Fitting a nanobody around a proline on the Rho-binding antiterminator

A proline sits on an exposed strand of the Rho-binding antiterminator from a Gammaproteobacteria bacterium, and the starting nanobody gathers its aromatic side chains around that small ring. All the structures and binding effects here are predictions, not measurements, and they may be mistaken.

Target: MTTDYHPIGCDQHSVLELLALRQVPVEVQAITDDGAPSTCSGRVSDLLTRGGAEYLVVRDAGGQTTSIRLDRLVTISRRDGDVLWRRESVV

Starting nanobody: QVQLVETGGGLVQPGGSLRLSCTASGFTLKYSTMNWVRQAPGKGLEWLSGIFWLGGGPYYVDSVKGRFTISRDNAKNTLYLQMNSLQPDDTAVYFCARDSGLTGDGGRSSAYWGQGTQVTVSS

This is the structural model for those sequences.
């Protein structure tokens, strides 16, 4: 293990798989590399593995994609604010 | 048309307190992810604290945890940073920043910044 990536639990991962399968429109809140809160909006388009970490891919209306490491996700909600996924606290 | 104006800086003795304000216009602060950053003389920008628009946080860099508190008043469209137990190395220009979103690789894109407010901690 050569990275600081920490995989999420299977139950949480299964929710992300369903969001990607159905390409659900979402608002995503996540933490950046430097620890700051940030957001993106779009449809969940994929889950991918790269360099020993797994990423949620979100595609916006202009076709631009954002890849977010799964261990940096905080919440995923519908645009009306309904929360679809929330990171579980790690002990 | 987006504008952020920081106020509340000044000269303060070590151990003192200041409350910074950041008034937003051209957008609704309630629906924005907001951050405070600072730039000390001769140094780069340092992220200090941030708050999500949809709940979660607040978040702080370790060096200010317990001393600084971020908050907002949505009715006044204003973000605050309460700074306690100030020390000389907190001397910097402080900026509030509106998050412009994650980049393609999960970092931050360009953000709107105000002009900043000077905080000087000196005896």
């Amino acid at each position: 293990m050569t990275t600081d990536y920490h995989p999420i639990g299977c139950d949480q991962h299964s929710v992300l798989e369903l969001l990607a399968l159905r390409q659900v429109p979402v608002e995503v809140q996540a933490i950046t590399d430097d620890g700051a809160p940030s957001t993106c909006s779009g449809r969940v388009s994929d889950l991918l593995t790269r360099g020993g970490a797994e990423y949620l891919v979100v595609r916006d209306a202009g076709g631009q994609t954002t890849s977010i490491r799964l261990d940096r996700l905080v919440t995923i909600s519908r645009r009306d604010g309904d929360v679809l996924w929330r990171r579980e606290s790690v002990v | 048309q987006v504008q952020l104006v920081e106020t509340g800086g000044g000269l303060v003795q070590p151990g003192g307190s200041l409350r910074l304000s950041c008034t937003a216009s051209g957008f609704t602060l309630k629906y924005s992810t907001m951050n405070w950053v600072r730039q000390a003389p001769g140094k780069g920008l340092e992220w200090l604290s941030g708050i999500f628009w949809l709940g979660g946080g607040p978040y702080y860099v370790d060096s200010v945890k317990g001393r600084f508190t971020i908050s907002r008043d949505n009715a006044k469209n204003t973000l605050y940073l309460q700074m306690n137990s100030l020390q000389p190395d907190d001397t910097a220009v402080y900026f509030c920043a509106r998050d412009s979103g994650l980049t393609g690789d999960g970092g931050r894109s360009s953000a709107y910044w105000g002009q900043g407010t000077q905080v000087t901690v000196s005896s």

Numbering runs sequentially along each chain, without an antibody scheme. The target's proline is P37, and it meets the binder's T33 in CDR1, W47 in the framework, and F52 and Y59 in CDR2. From CDR3, D99 and L102 hydrogen-bond to target S38 and T39, while R108 forms a salt bridge with target D34. Each step makes its replacements in the binder, starting from the best design so far.

Step 1, G57->Q, is computed to be favorable and is kept. Neither glycine nor glutamine at this CDR2 position holds a lasting contact with the target, and the backbone of binder G55 loses its hydrogen bond to target Q29. The contacts do not explain the gain.

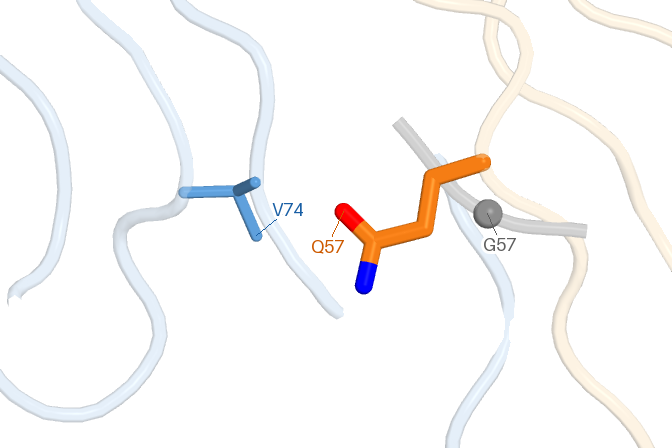
G57->Q near target V74, with the old side chain in gray, the new one in orange and the target in blue. Only one of the repeated predictions is pictured each time, with dashes for its possible hydrogen bonds; the text goes by what most predictions agree on, which may be fewer bonds.

Step 2 tries N35->A + L102->R, which is computed to be strongly unfavorable. Binder N35 in CDR1 only grazes the target, but L102 lies against target S38, T39, C40 and I68. The variant has no reliable predicted placement. A charged arginine probably suits that uncharged patch poorly, although the alanine may share the blame.

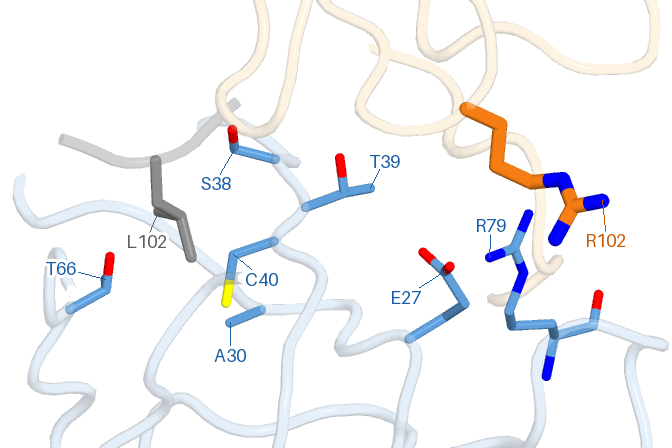
L102->R laid onto the earlier design's pose, near target S38, T39, C40 and T66.

In step 3, F52->Y + L102->G is computed to be unfavorable. Binder F52 covers target Q29, A30, I31, P37, S38 and V74. The variant docks differently, with its tyrosine against target S45 and D46 and hydrogen-bonded to R59, and its glycine making no stable contact. Adding a hydroxyl to one nonpolar side chain while removing another plausibly makes the original site less attractive.

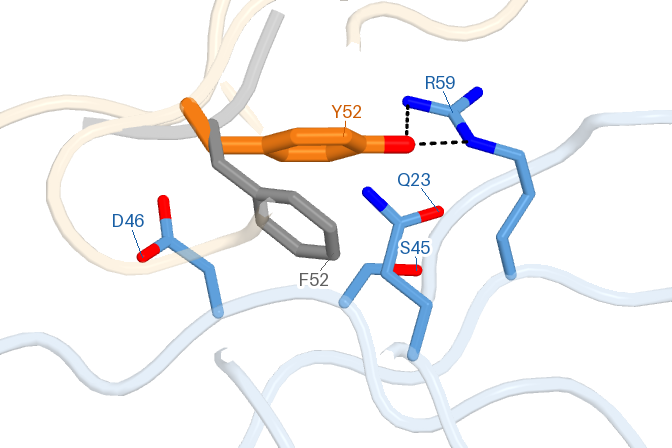
F52->Y with the old binder laid onto the new pose, near target S45, D46 and R59.

G104->T + R108->G, step 4, is computed to be favorable, and both CDR3 replacements carry forward. Threonine skims target T65, T66 and S67, much as glycine does in the best design so far. Removing the arginine gives up its packing against target T32 and A36 and its salt bridge with D34. That bridge is evidently dispensable in the model, but no new contact accounts for the improvement.

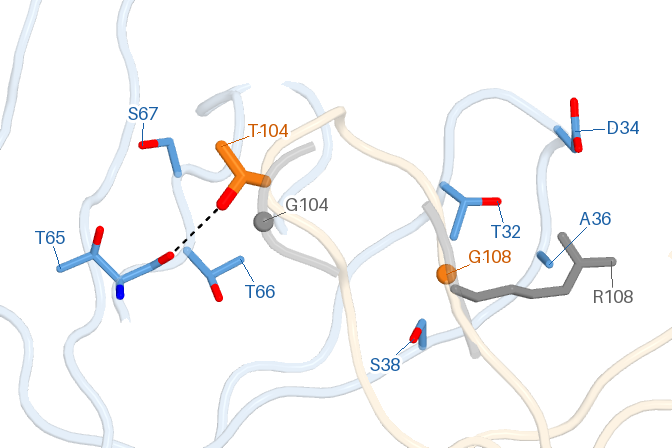
G104->T and R108->G with target T32, D34, A36 and T65 to S67.

Step 5 makes T104->P + G107->K, a pair computed to be favorable, and this becomes the best design so far. Both CDR3 positions go from glancing contact to definite interactions. The proline rests against target Q64 and forms a backbone hydrogen bond with S67, while the lysine lies against target D33 and pairs with it backbone to backbone.

Elsewhere, binder N35 now packs against target P37 and hydrogen-bonds to its backbone, and binder W47 reaches target D34. Binder F52, W53 and L54 lose touch with target S38, E27 and G81, respectively. Proline restricts backbone motion and may hold the loop in a shape suited to pairing, though either replacement could be responsible.

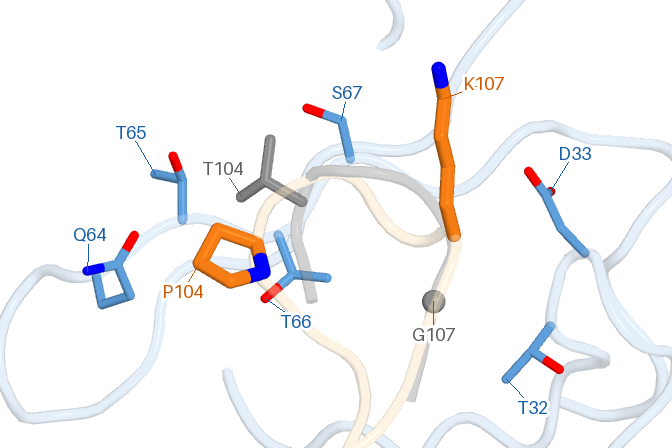
T104->P and G107->K with target T32, D33 and Q64 to S67.

Step 6, T33->N, is computed to be strongly unfavorable. The CDR1 threonine sits against target P37, whereas asparagine only brushes target E27 and T39. Binder N35 also loses its hydrogen bond to the proline's backbone, and binder W47 leaves target D34 and G35. Threonine's compact, methyl-bearing branch seems to fit the ring better than a polar amide does.

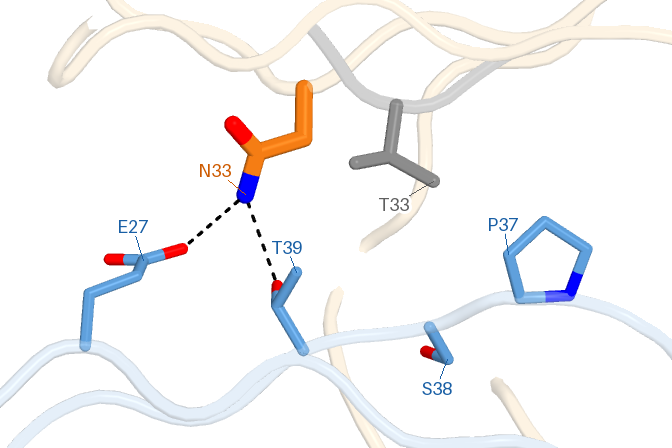
T33->N beside target E27, P37, S38 and T39.

For step 7, F52->H + D99->H, the result is computed to be very unfavorable. The pair removes both the phenyl ring over target P37 and the carboxylate that hydrogen-bonds to target S38 and T39, and no dependable binding arrangement emerges. Histidine is more polar than phenylalanine and bulkier than aspartate, so it may be a poor substitute for either.

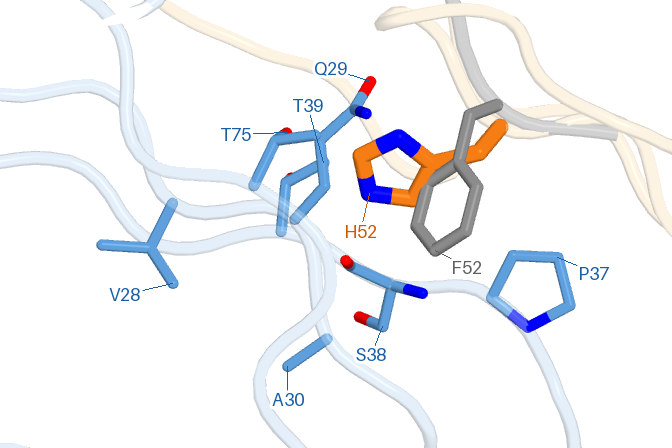
F52->H superposed on the earlier design's pose, near target Q29, A30, P37 and S38.

Step 8 brings Y59->H + G106->P and is computed to be strongly unfavorable. In CDR2, histidine retains the tyrosine's contacts with target I31 and P37. In CDR3, proline loses the glycine's backbone hydrogen bond with target S67, and binder D99 also lets go of the target T39 backbone. Proline has no amide hydrogen and little flexibility, which makes it the likelier cause, though it is not tested alone.

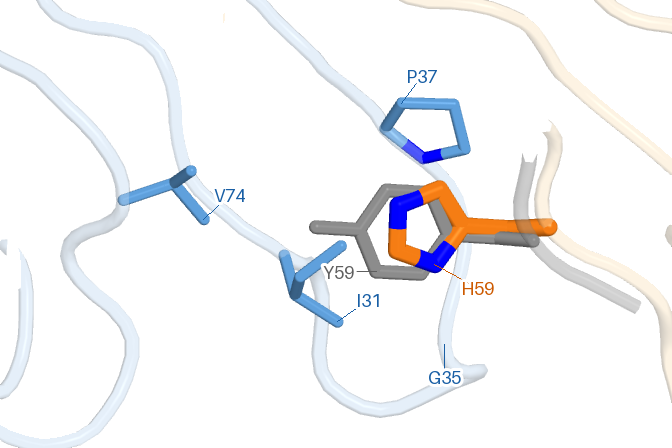
Y59->H with target I31, G35, P37 and V74.

D99->T + K107->H in step 9 is computed to be markedly unfavorable. Histidine preserves the lysine's contacts with target D33 and adds a hydrogen bond. Threonine still bonds to target S38 but loses the aspartate's bonds to T39, and the backbone of binder L102 loses its bond to target S38. This suggests that a hydroxyl cannot sustain the network that a carboxylate supports.

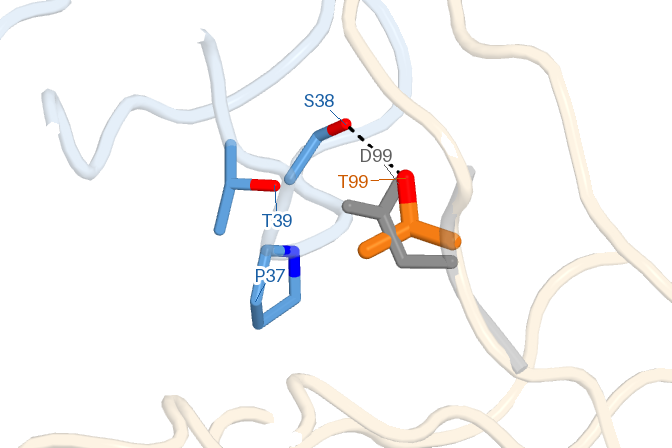
D99->T next to target P37, S38 and T39.

Step 10, L102->F + K107->Q, is computed to be unfavorable. Phenylalanine keeps the leucine's backbone hydrogen bonds and spreads onto target A30, I31 and T32 while leaving T66. Glutamine meets target D33 just as lysine does. Touching more residues need not mean a better fit: the ring may be too bulky, or the lysine's positive charge may be missed beside the target's aspartate.

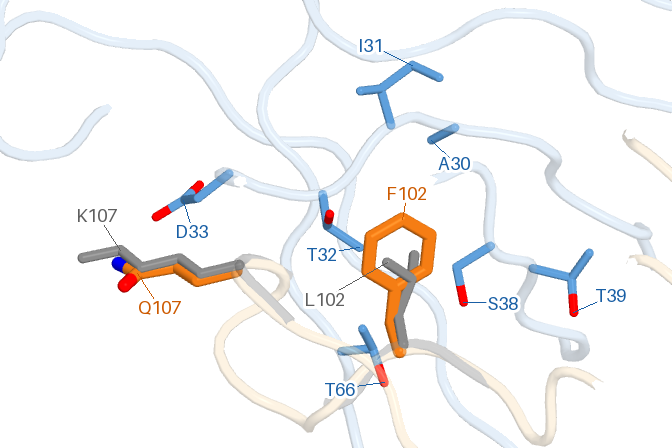
L102->F and K107->Q with target A30 to D33, S38, T39 and T66.

In step 11, the single replacement S109->I is computed to be unfavorable. This CDR3 serine makes only faint contact with target T32 and S38. Isoleucine presses against S38, but binder G106 loses its backbone hydrogen bond with target S67. The larger, branched side chain may gain its contact by nudging the loop out of place.

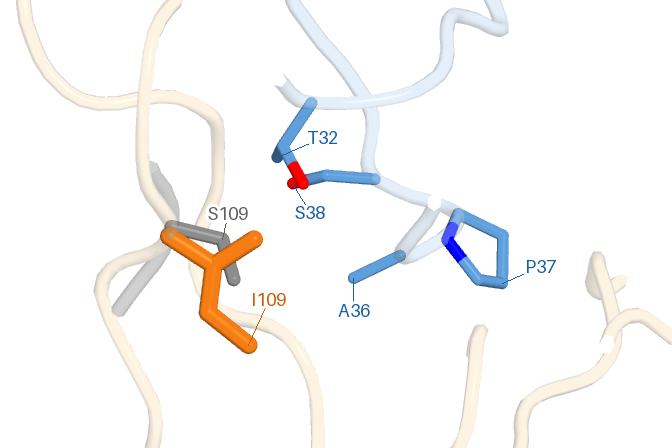
S109->I near target T32, A36, P37 and S38.

Step 12 combines L102->I + A111->D, and the effect is computed to be strongly unfavorable. Isoleucine reproduces the leucine's contacts, and CDR3 position 111 has no persistent target partner before or after. Binder G106 gains a backbone bond with target D33, while binder N35 loses its hold on target P37 and binder W47 leaves target D34. The contacts at the replaced positions leave so large a penalty unexplained.

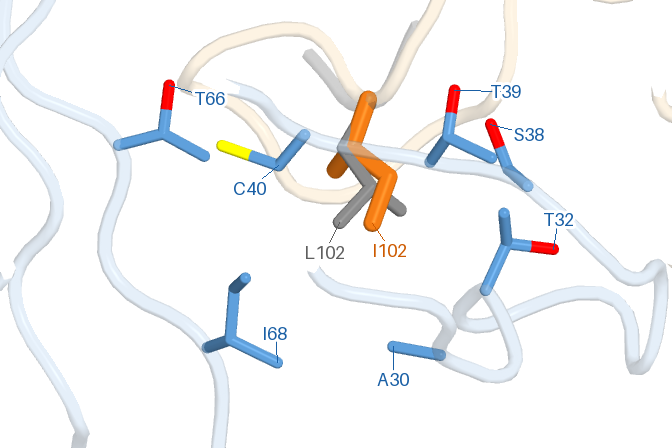
L102->I among target S38, T39, C40, T66 and I68.

With F52->H + G101->A, step 13 is computed to be very unfavorable. Binder G101 in CDR3 lies just within reach of target S38 and T39, so even a methyl group might crowd it. The variant cannot be placed on the target with confidence. Step 7 shares both the histidine and that result, which points toward the loss of F52 without proving it.

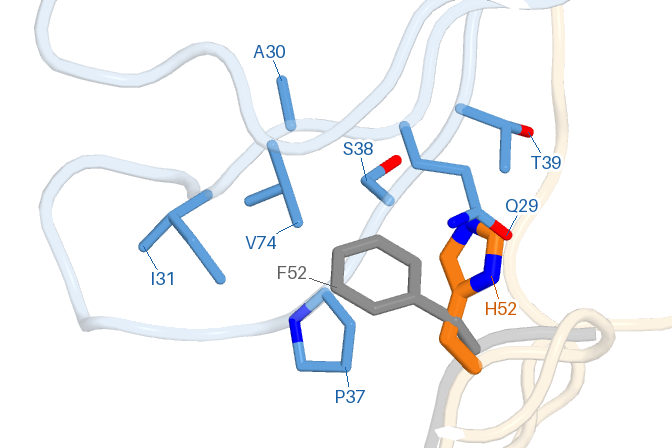
F52->H overlaid on the earlier design's pose, with target Q29, I31, P37 and V74.

Step 14, G50->K + S109->A, is computed to be strongly unfavorable. Binder G50 in CDR2 just reaches target P37, binder S109 is at the fringe of the interface, and the variant finds no convincing position. Serine to alanine is a modest change, so the more probable difficulty is fitting a long, charged lysine beside the proline.

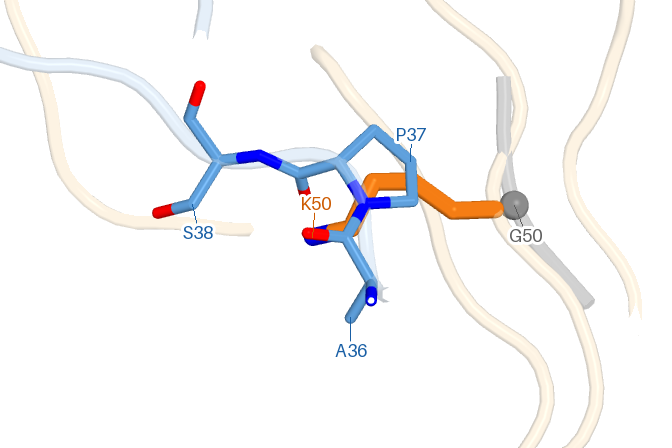
G50->K laid onto the earlier design's pose, beside target A36, P37 and S38.

F52->I alone makes up step 15 and is computed to be highly unfavorable. The phenylalanine spans target Q29, A30, I31, P37 and V74, and with isoleucine the predicted docking becomes unreliable. Here the effect belongs to a single position. Being hydrophobic is apparently not enough, and this surface seems to need the breadth of a flat ring.

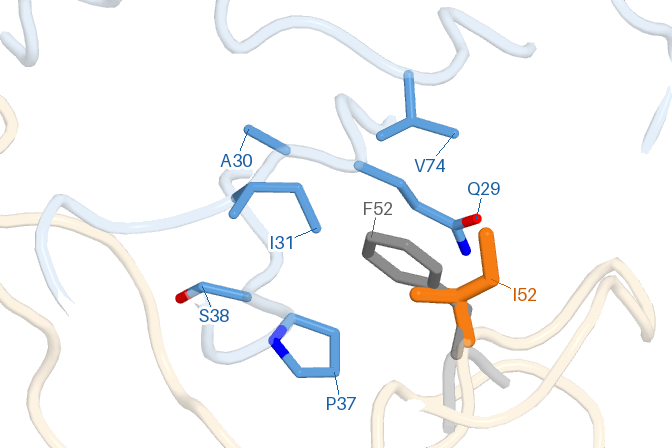
F52->I with target Q29, A30, I31, P37, S38 and V74.

Step 16 introduces G108->H + S109->E, which is computed to be strongly unfavorable. Histidine settles against target T32 and A36, where glycine makes little contact, while glutamate loses the serine's light touch. Binder N35 comes away from target P37, and binder W47 from target D34. Added bulk in CDR3, or a negative charge near the target's D33 and D34, may disturb the fit.

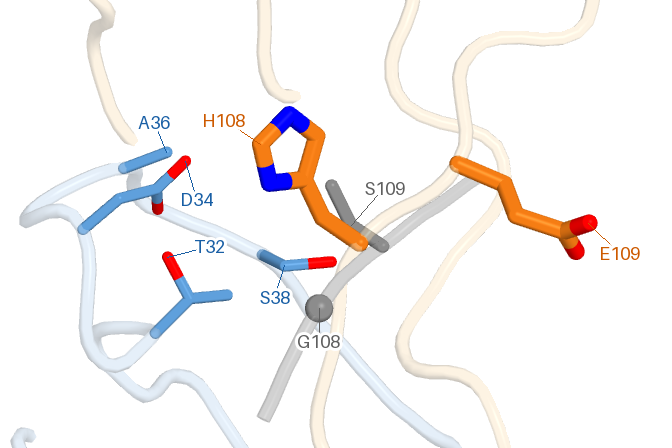
G108->H and S109->E near target T32, D34, A36 and S38.

In step 17, I51->V is computed to be roughly neutral and is not kept. Both side chains at this CDR2 position only graze target P37. Binder W53 picks up contacts with target E27 and Q29, and binder L54 with target G81, without a clear benefit. The carbon that valine lacks appears to matter little.

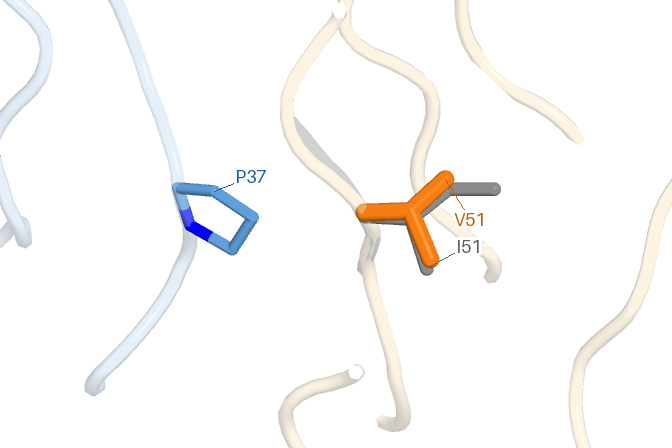
I51->V beside target P37.

Step 18, P104->T + D105->S, is computed to be unfavorable. Threonine loses the proline's packing against target Q64 and its backbone bond with S67, and serine gives up the aspartate's slight contact with that same S67. The contacts that binder N35 and W47 gain in step 5 disappear too. This fits the idea that proline organizes CDR3, although the neighboring replacement could contribute.

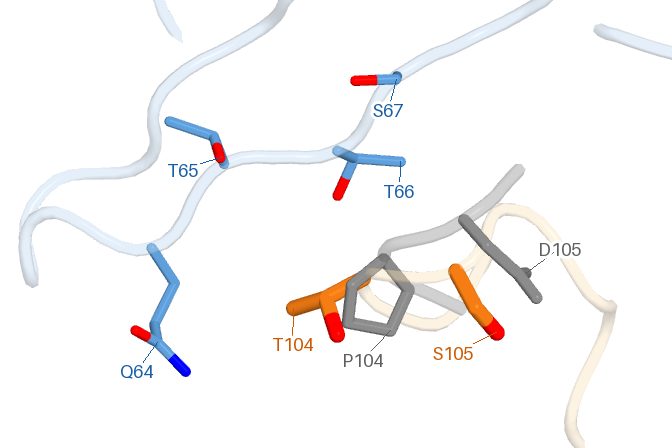
P104->T and D105->S along target Q64, T65, T66 and S67.

G50->L + G106->T, in step 19, is computed to be strongly unfavorable. Binder G50 sits close to target P37, and binder G106 pairs with the backbone of target S67. With both replaced, no trustworthy complex is predicted. Steps 8 and 14 also fare badly when one of these glycines changes, so space or backbone freedom may be needed at both, though neither is changed alone.

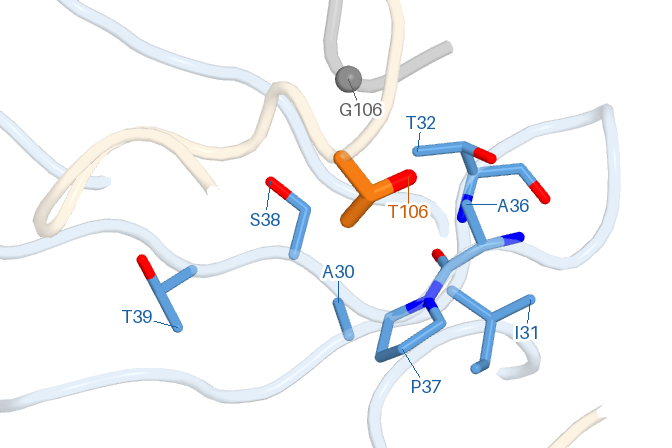
G106->T superposed on the earlier design's pose, near target A30 to T32 and A36 to T39.

The best design overall comes from step 5 and carries G57->Q + G104->P + G107->K + R108->G. It is computed to be far more favorable than the start, and its interface is predicted with confidence.

Final nanobody: QVQLVETGGGLVQPGGSLRLSCTASGFTLKYSTMNWVRQAPGKGLEWLSGIFWLGGQPYYVDSVKGRFTISRDNAKNTLYLQMNSLQPDDTAVYFCARDSGLTPDGKGSSAYWGQGTQVTVSS

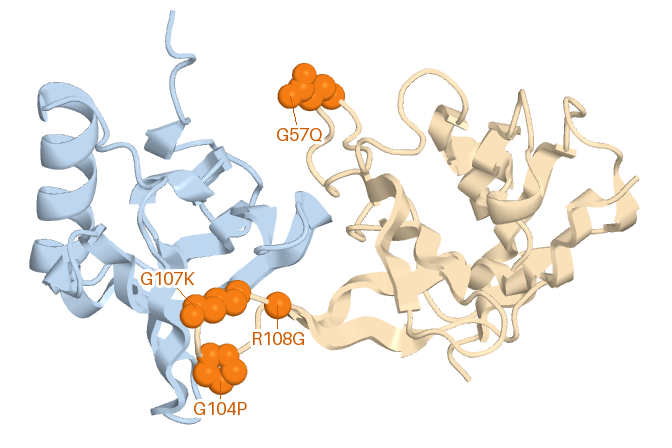
The final complex, with the target in pale blue, the binder in pale orange and side chains that differ from the start as orange spheres.

The predictions favor a binder that fits closely around target P37. The clearest preferences are phenylalanine at binder position 52, for a broad nonpolar face, and a compact threonine at 33. Binder N35, W47 and Y59 complete the enclosure, and glycine at 50 probably leaves room for it. At target S38 and T39, the favored partners are an aspartate at binder position 99 to accept hydrogen bonds and a leucine at 102 to pack alongside, though that evidence comes from paired replacements.

Further along CDR3, the predictions favor backbone pairing, with binder P104 and G106 against target S67 and binder K107 against target D33, followed by small residues at 108 and 109. They argue against adding bulk or charge beside the target's proline, replacing the phenyl ring at binder position 52, or gaining side-chain contact at the cost of the loop's backbone hydrogen bonds.